A helical surface that mixes charged and nonpolar side chains poses a problem of balance: a binder must displace water from it while leaving its polar groups with suitable partners. The surface examined here belonged to the Rrf2 family transcriptional repressor of oqxAB from Pseudomonadota, and the binder was a 69-residue minibinder. All structures and changes in binding came from computation, not measurement.

Target sequence: MLDNRFPTALQMVLCIAKADSEDRRCTSKILADGLDANPSFVRKLMVPLTRDGIIVSTLGRCGTIRLGRPAEQITLCEIYTSVTNDKPLMASRPEVPARCVVSANACRFFKELAKEAEQASLDVLARRTVADALREIMQRDWTDAEARCAS

Starting binder: PNFEYMSGDDMEAMVRRLIDEAERRLGAENPERVEEEVLRAIDEIEGLPPKPRAFMRRLARRLVRKRAQ

In silico complex, binder last:
Amino acid sequence: MLDNRFPTALQMVLCIAKADSEDRRCTSKILADGLDANPSFVRKLMVPLTRDGIIVSTLGRCGTIRLGRPAEQITLCEIYTSVTNDKPLMASRPEVPARCVVSANACRFFKELAKEAEQASLDVLARRTVADALREIMQRDWTDAEARCAS
Amino acid sequence: PNFEYMSGDDMEAMVRRLIDEAERRLGAENPERVEEEVLRAIDEIEGLPPKPRAFMRRLARRLVRKRAQ
Repeated sequence: MLDNRFPTALQMVLCIAKADSEDRRCTSKILADGLDANPSFVRKLMVPLTRDGIIVSTLGRCGTIRLGRPAEQITLCEIYTSVTNDKPLMASRPEVPARCVVSANACRFFKELAKEAEQASLDVLARRTVADALREIMQRDWTDAEARCAS
Repeated sequence: PNFEYMSGDDMEAMVRRLIDEAERRLGAENPERVEEEVLRAIDEIEGLPPKPRAFMRRLARRLVRKRAQ
């Protein structure tokens, strides 16, 4: 079962950042429509993002959502940890009785391996900001537009 | 405006307006002069970072040459 909390939250924050740069109104309904996502799921993700100062919303049904900090100061890692509550990426097997050298050591070995892999993934996310991600998206859009003009 | 977050379609519209203006001033029969004027205008835009500027310059060359066909 795949967890889509991070990719959904990332797209939400990117949409808010783009709307902020254009001084456009952004609401949970606008986000849900643009993501083709359940509005209650969008609002559920807004809770940790607001708690962690990544976004700010006004009160009420027509509330406006803005970035809580400049896009250059929000890492992808903190979006990830915000909406996943630091839950591990990889499930562990339960410990089993030691029957041989492999079963005696496999649980600890996997836990150490999983922690290393997860840290590498978090390090990738920590090196990028919302501004970096939005810039990459825009540059791909420019490349596509240029290709249309070349034909 | 934050040029780094501008869509390719919006940048294209901007470049096309610069081409239209240059053609109005210099005549459409002079594509080399039109291209030079548009590239100069792009380089004079305040606050245009290098990557969007490079994109706009490439787009301008292609659009001017395509119109001259």

Each candidate carried mutations in the binder and was compared with the running best from which it was made, initially the starting design.

## Candidate 1

Leucine in place of Tyr5, with asparagine in place of Arg58, was expected to reduce affinity. The mutations removed an aromatic ring from the binder's N-terminal loop and a positive charge from helix 3. Neither this candidate nor the starting design could be placed reliably on the target, so no contact explained the loss.

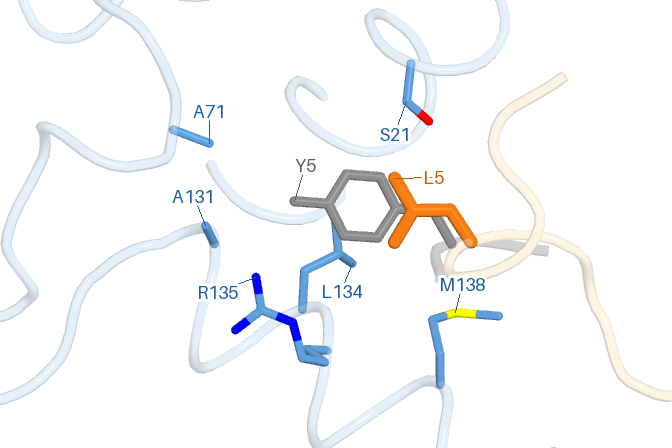
Leucine (orange) in place of Tyr5 (gray), with target residues in blue, including Ser21, Leu134 and Arg135. Here and below, any dashes link polar atoms that lie close in one sampled model; some don't hold up in repeat predictions, and the text doesn't count them.

## Candidate 2

With isoleucine in place of Phe3 and lysine in place of Glu4, predicted affinity fell. The loop lost a ring and had a charge reversed, but the binding geometry was too uncertain to implicate either change.

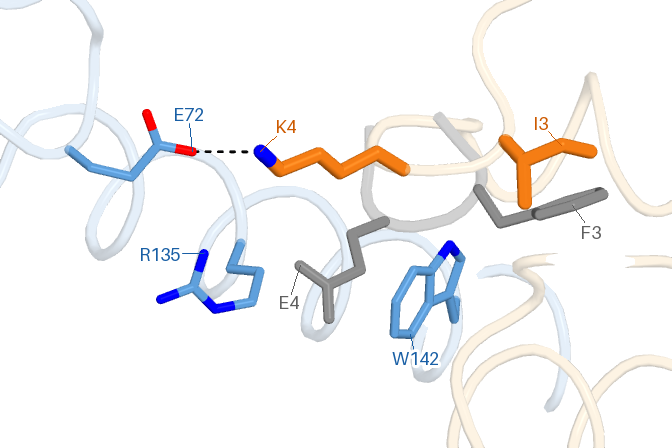
Isoleucine in place of Phe3 and lysine in place of Glu4, with target Glu72, Arg135 and Trp142.

## Candidate 3

Tyrosine in place of Gly8 and asparagine in place of Arg58 were together expected to reduce affinity. Helix 1 gained bulk while helix 3 lost a charge. There was no dependable model of the complex to interpret.

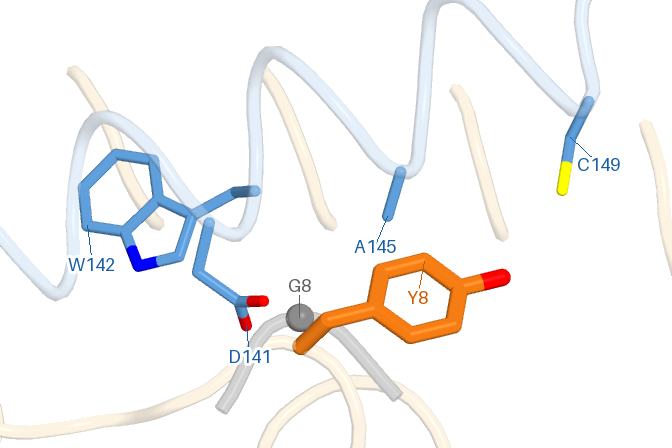
Tyrosine in place of Gly8, with target Asp141, Trp142, Ala145 and Cys149.

## Candidate 4

On its own, leucine in place of Tyr5 was expected to leave affinity about unchanged. Although the contacts remained unclear, one large hydrophobic residue apparently stood in for another, which pointed to the Arg58 mutation as the likely liability in candidate 1. The leucine was not retained.

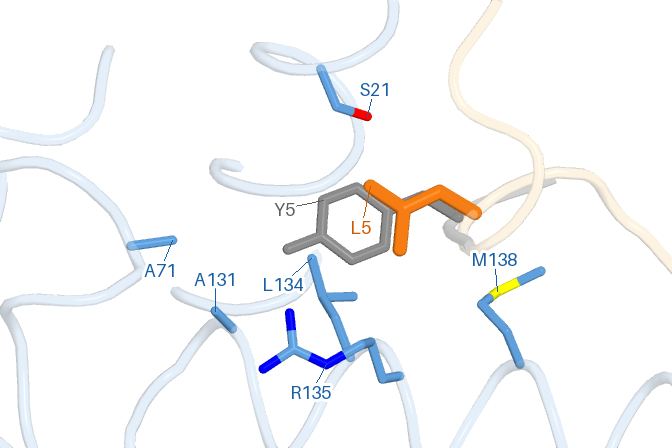
Leucine in place of Tyr5, with target residues including Ala131, Leu134 and Met138.

## Candidate 5

Glutamate in place of Asp9, combined with glutamine in place of Arg58, lowered the expected affinity. Every candidate that had neutralized position 58 had now fared worse, suggesting a role for its charge. Each carried a second mutation, however, and none had a trustworthy placement.

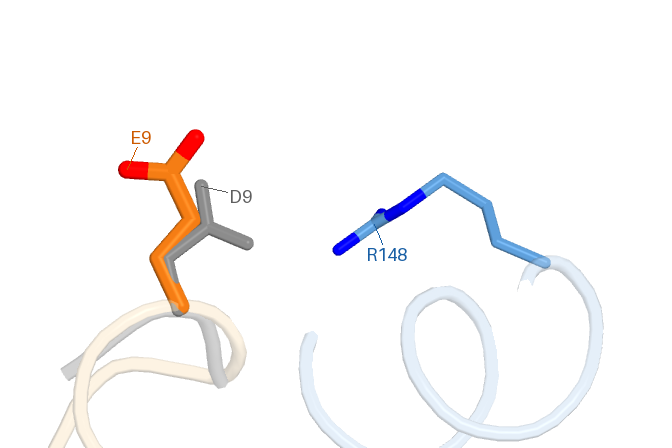
Glutamate in place of Asp9, with target Arg148.

## Candidate 6

Alanine in place of Met6 was expected to reduce affinity. Trimming this flexible, nonpolar loop side chain to a methyl group may have cost packing within the binder or against the target, but no reliable contacts were available to tell.

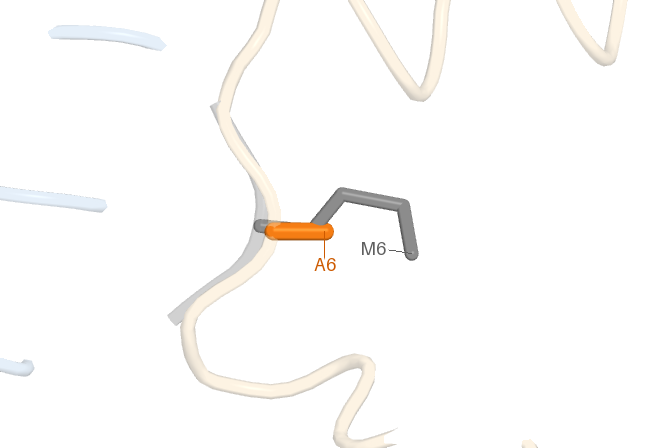
Alanine in place of Met6, with no target residue near enough to draw.

## Candidate 7

Methionine in place of Glu4 and glutamate in place of Asp9 brought a predicted drop in affinity. One mutation removed a carboxylate from the loop, and the other lengthened an acidic side chain on helix 1. With the binding mode unresolved, the cause remained open.

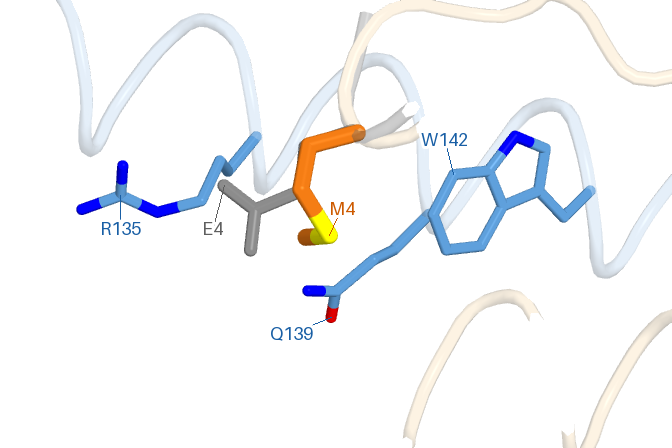
Methionine in place of Glu4, with target Arg135, Gln139 and Trp142.

## Candidate 8

Threonine in place of Asp9 was expected to have little effect on affinity. This candidate could be positioned on the target, where the short, neutral threonine only grazed Asp141 and Arg148 of the repressor. The starting design remained the running best.

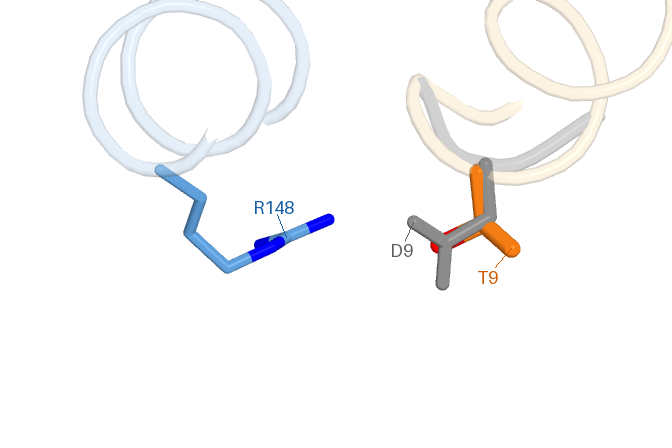
Threonine in place of Asp9, with target Arg148.

## Candidate 9

Asparagine in place of Tyr5, together with tyrosine in place of Phe55, was expected to reduce affinity. Both the loop and helix 3 became more polar. A loss of hydrophobic character was a plausible cause, though no well-defined interface supported it.

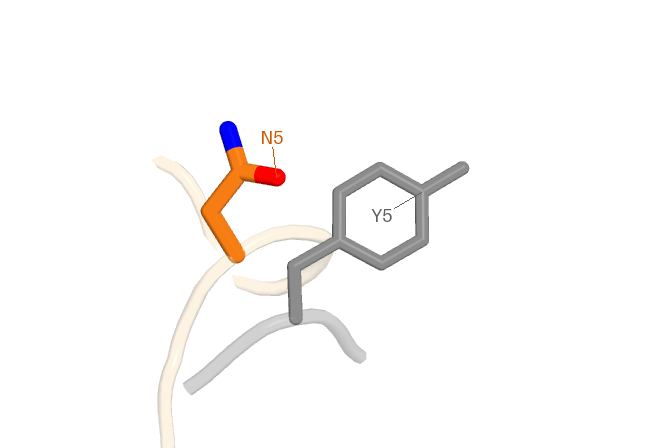
Asparagine in place of Tyr5, with the old binder laid onto the new pose and no target residue near enough to draw.

## Candidate 10

With leucine in place of Lys66, expected affinity held roughly steady. The binder's placement was uncertain, but a positive charge late in helix 3 seemed dispensable in this background. The mutation was not carried forward.

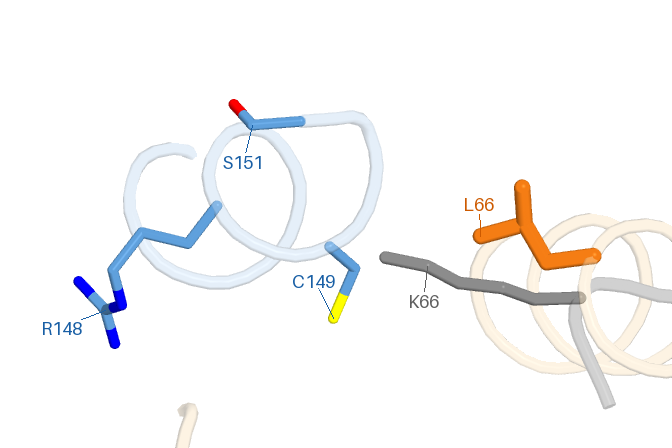
Leucine in place of Lys66, with target Arg148, Cys149 and Ser151.

## Candidate 11

Alanine in place of Lys51 and arginine in place of Lys66 made no appreciable difference to predicted affinity. Helix 3 lost one charge and kept the other as a guanidinium group, with no credible contacts to compare. The starting design was still the running best.

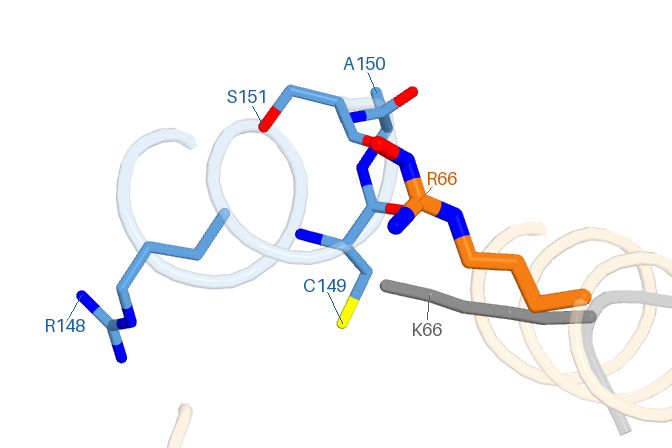
Arginine in place of Lys66, with target Arg148, Cys149, Ala150 and Ser151.

## Candidate 12

Isoleucine in place of both Leu59 and Arg62 was expected to enhance affinity greatly. Whereas the starting design had no settled orientation, helix 3 now lay against the target's C-terminal helix. Both isoleucines rested on target Glu146 and Cys149, and Ile62 also reached target Ala150.

Compact, branched hydrocarbons probably suited the small cysteine and alanine side chains, and replacing arginine would have avoided the cost of burying a charge there. Neither mutation was tested alone, so the credit belonged to the pair. This candidate became the running best.

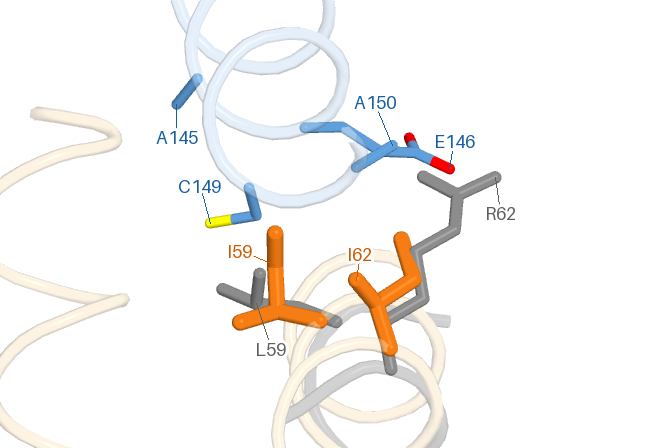
Isoleucine in place of Leu59 and Arg62, with target Ala145, Glu146, Cys149 and Ala150.

## Candidate 13

Asparagine in place of Ser7 enhanced the predicted affinity. The serine had only brushed target Met138, Asp141 and Trp142, whereas the asparagine formed a hydrogen bond to target Lys18. The backbone of binder Tyr5 gained a hydrogen bond to the same lysine, suggesting that the longer amide side chain helped seat the loop. Asn7 joined the isoleucines in the running best.

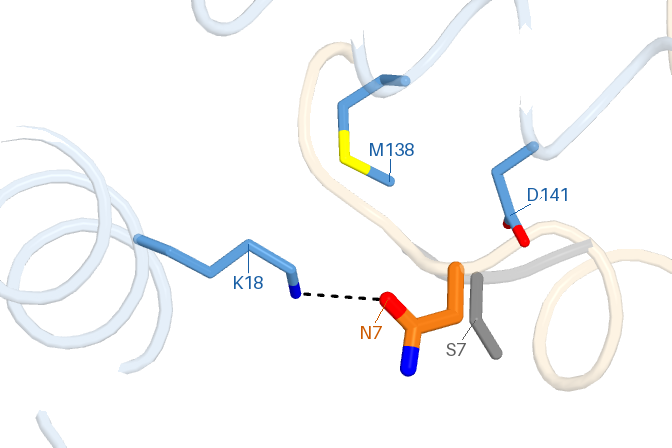
Asparagine in place of Ser7, with target Lys18, Met138 and Asp141.

## Candidate 14

Tyrosine in place of Gly8, with lysine in place of Arg58, was expected to reduce affinity sharply. Lysine preserved the arginine's packing and salt bridge with target Glu146. Tyrosine leaned on target Ala145, but the glycine's backbone hydrogen bond to target Asp141 disappeared. Also lost were the salt bridge from binder Asp9 to target Arg148 and the contact of binder Glu12 with target Cys149.

The ring probably pushed helix 1 away, which would also fit candidate 3, although it was never tested alone. Neither mutation was kept.

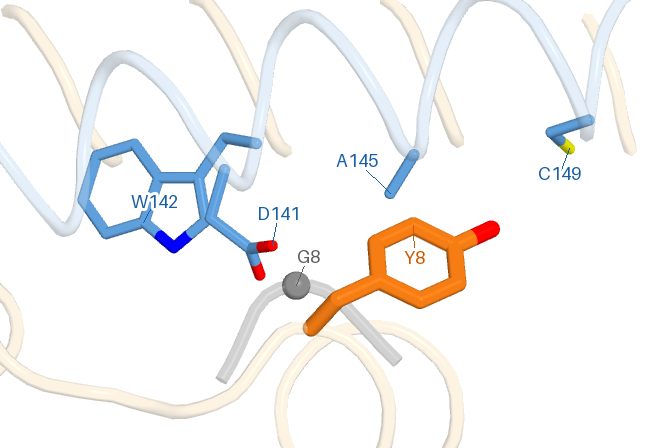
Tyrosine in place of Gly8, with target Asp141, Trp142, Ala145 and Cys149.

## Candidate 15

Leucine in place of Asn7 and tyrosine in place of Glu12 caused a large fall in expected affinity. In the running best, Asn7 hydrogen-bonded to target Lys18 and Glu12 lay against target Cys149; the candidate could no longer be placed with confidence. A leucine side chain cannot make that bond, and tyrosine may have crowded the cysteine, but the effects were not separable. Both mutations were dropped.

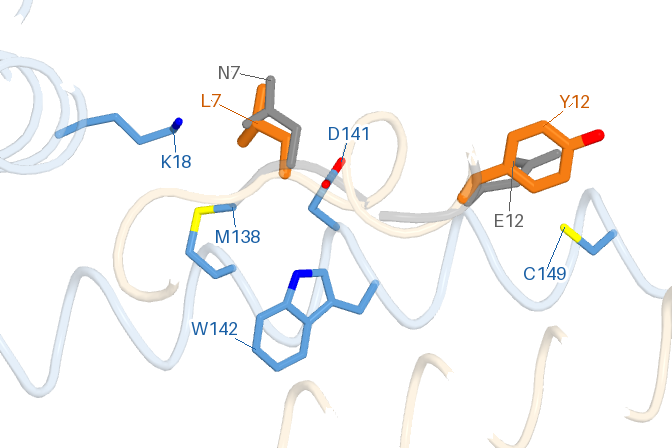
Leucine in place of Asn7 and tyrosine in place of Glu12, laid onto the earlier design's pose, with target residues including Lys18, Trp142 and Cys149.

## Candidate 16

Serine in place of Tyr5 was expected to reduce affinity severely. The tyrosine had nestled against target Ser21 and Leu134 while its backbone bonded to target Lys18. With serine, the binding mode became uncertain. A small polar side chain presumably could not fill this partly hydrophobic patch, consistent with the earlier tolerance of leucine and the poorer result of candidate 9. The running best was unchanged.

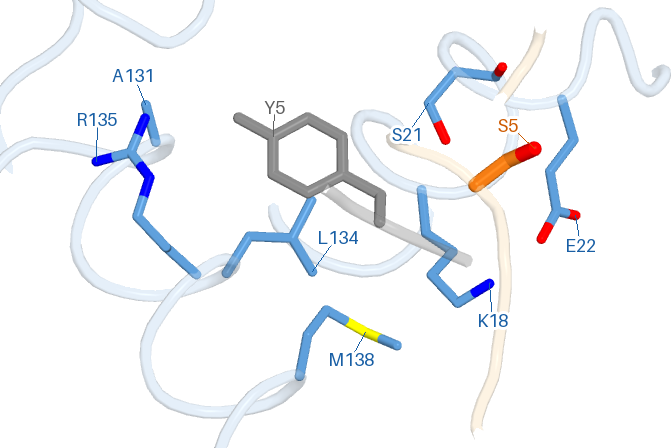
Serine in place of Tyr5, laid onto the earlier design's pose, with target residues including Lys18, Ser21 and Leu134.

## Candidate 17

Aspartate in place of Glu4 and phenylalanine in place of Tyr5 were jointly expected to enhance affinity. The shorter acid retained the packing and salt bridge with target Arg135. Phenylalanine kept the tyrosine's contacts with target Lys18, Ser21 and Leu134, and also met target Ala131 and Arg135. Losing the hydroxyl may have let the ring settle more closely, though the aspartate could also have contributed. Both mutations were carried forward.

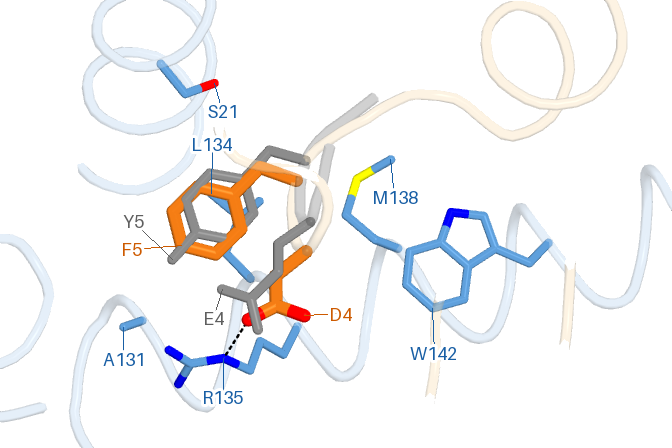
Aspartate in place of Glu4 and phenylalanine in place of Tyr5, with target residues including Ser21, Ala131, Leu134 and Arg135.

## What the predictions favored

Candidate 17 was the best design overall, with a confidently modelled interface and far higher expected affinity than the start. It differed from the start by Asp4, Phe5, Asn7, Ile59 and Ile62.

Final binder: PNFDFMNGDDMEAMVRRLIDEAERRLGAENPERVEEEVLRAIDEIEGLPPKPRAFMRRIARILVRKRAQ

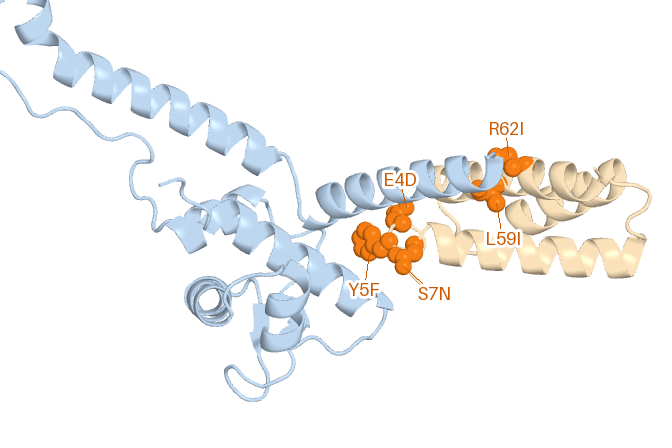
The final complex, with the target in pale blue, the binder in pale orange and side chains that differ from the start as orange spheres.

On helix 3, the predictions favored isoleucines at positions 59 and 62, together covering target Glu146, Cys149 and Ala150. Binder Leu63 also touched target Cys149, while binder Pro52 and Phe55, joined by Met11 of helix 1, gathered at target Trp142. A positive side chain at position 58 paired with target Glu146.

In the loop, they favored an acid at position 4 for target Arg135, a large hydrophobic residue such as phenylalanine at position 5 for the patch around target Leu134, and asparagine at position 7 for target Lys18. Methionine was preferred to alanine at position 6, which its backbone hydrogen bond to target Trp142 did not explain. Glycine at position 8 appeared to let helix 1 approach target Asp141. Binder Asp9 and Lys66 made polar contacts in the final model, although both had tolerated replacement in the starting design.

The predictions disfavored a small polar residue at position 5. On the less direct evidence of paired mutations, they also argued against adding bulk at position 8, removing the charge at position 4 or 58, and giving up the hydrogen-bonding side chain at position 7.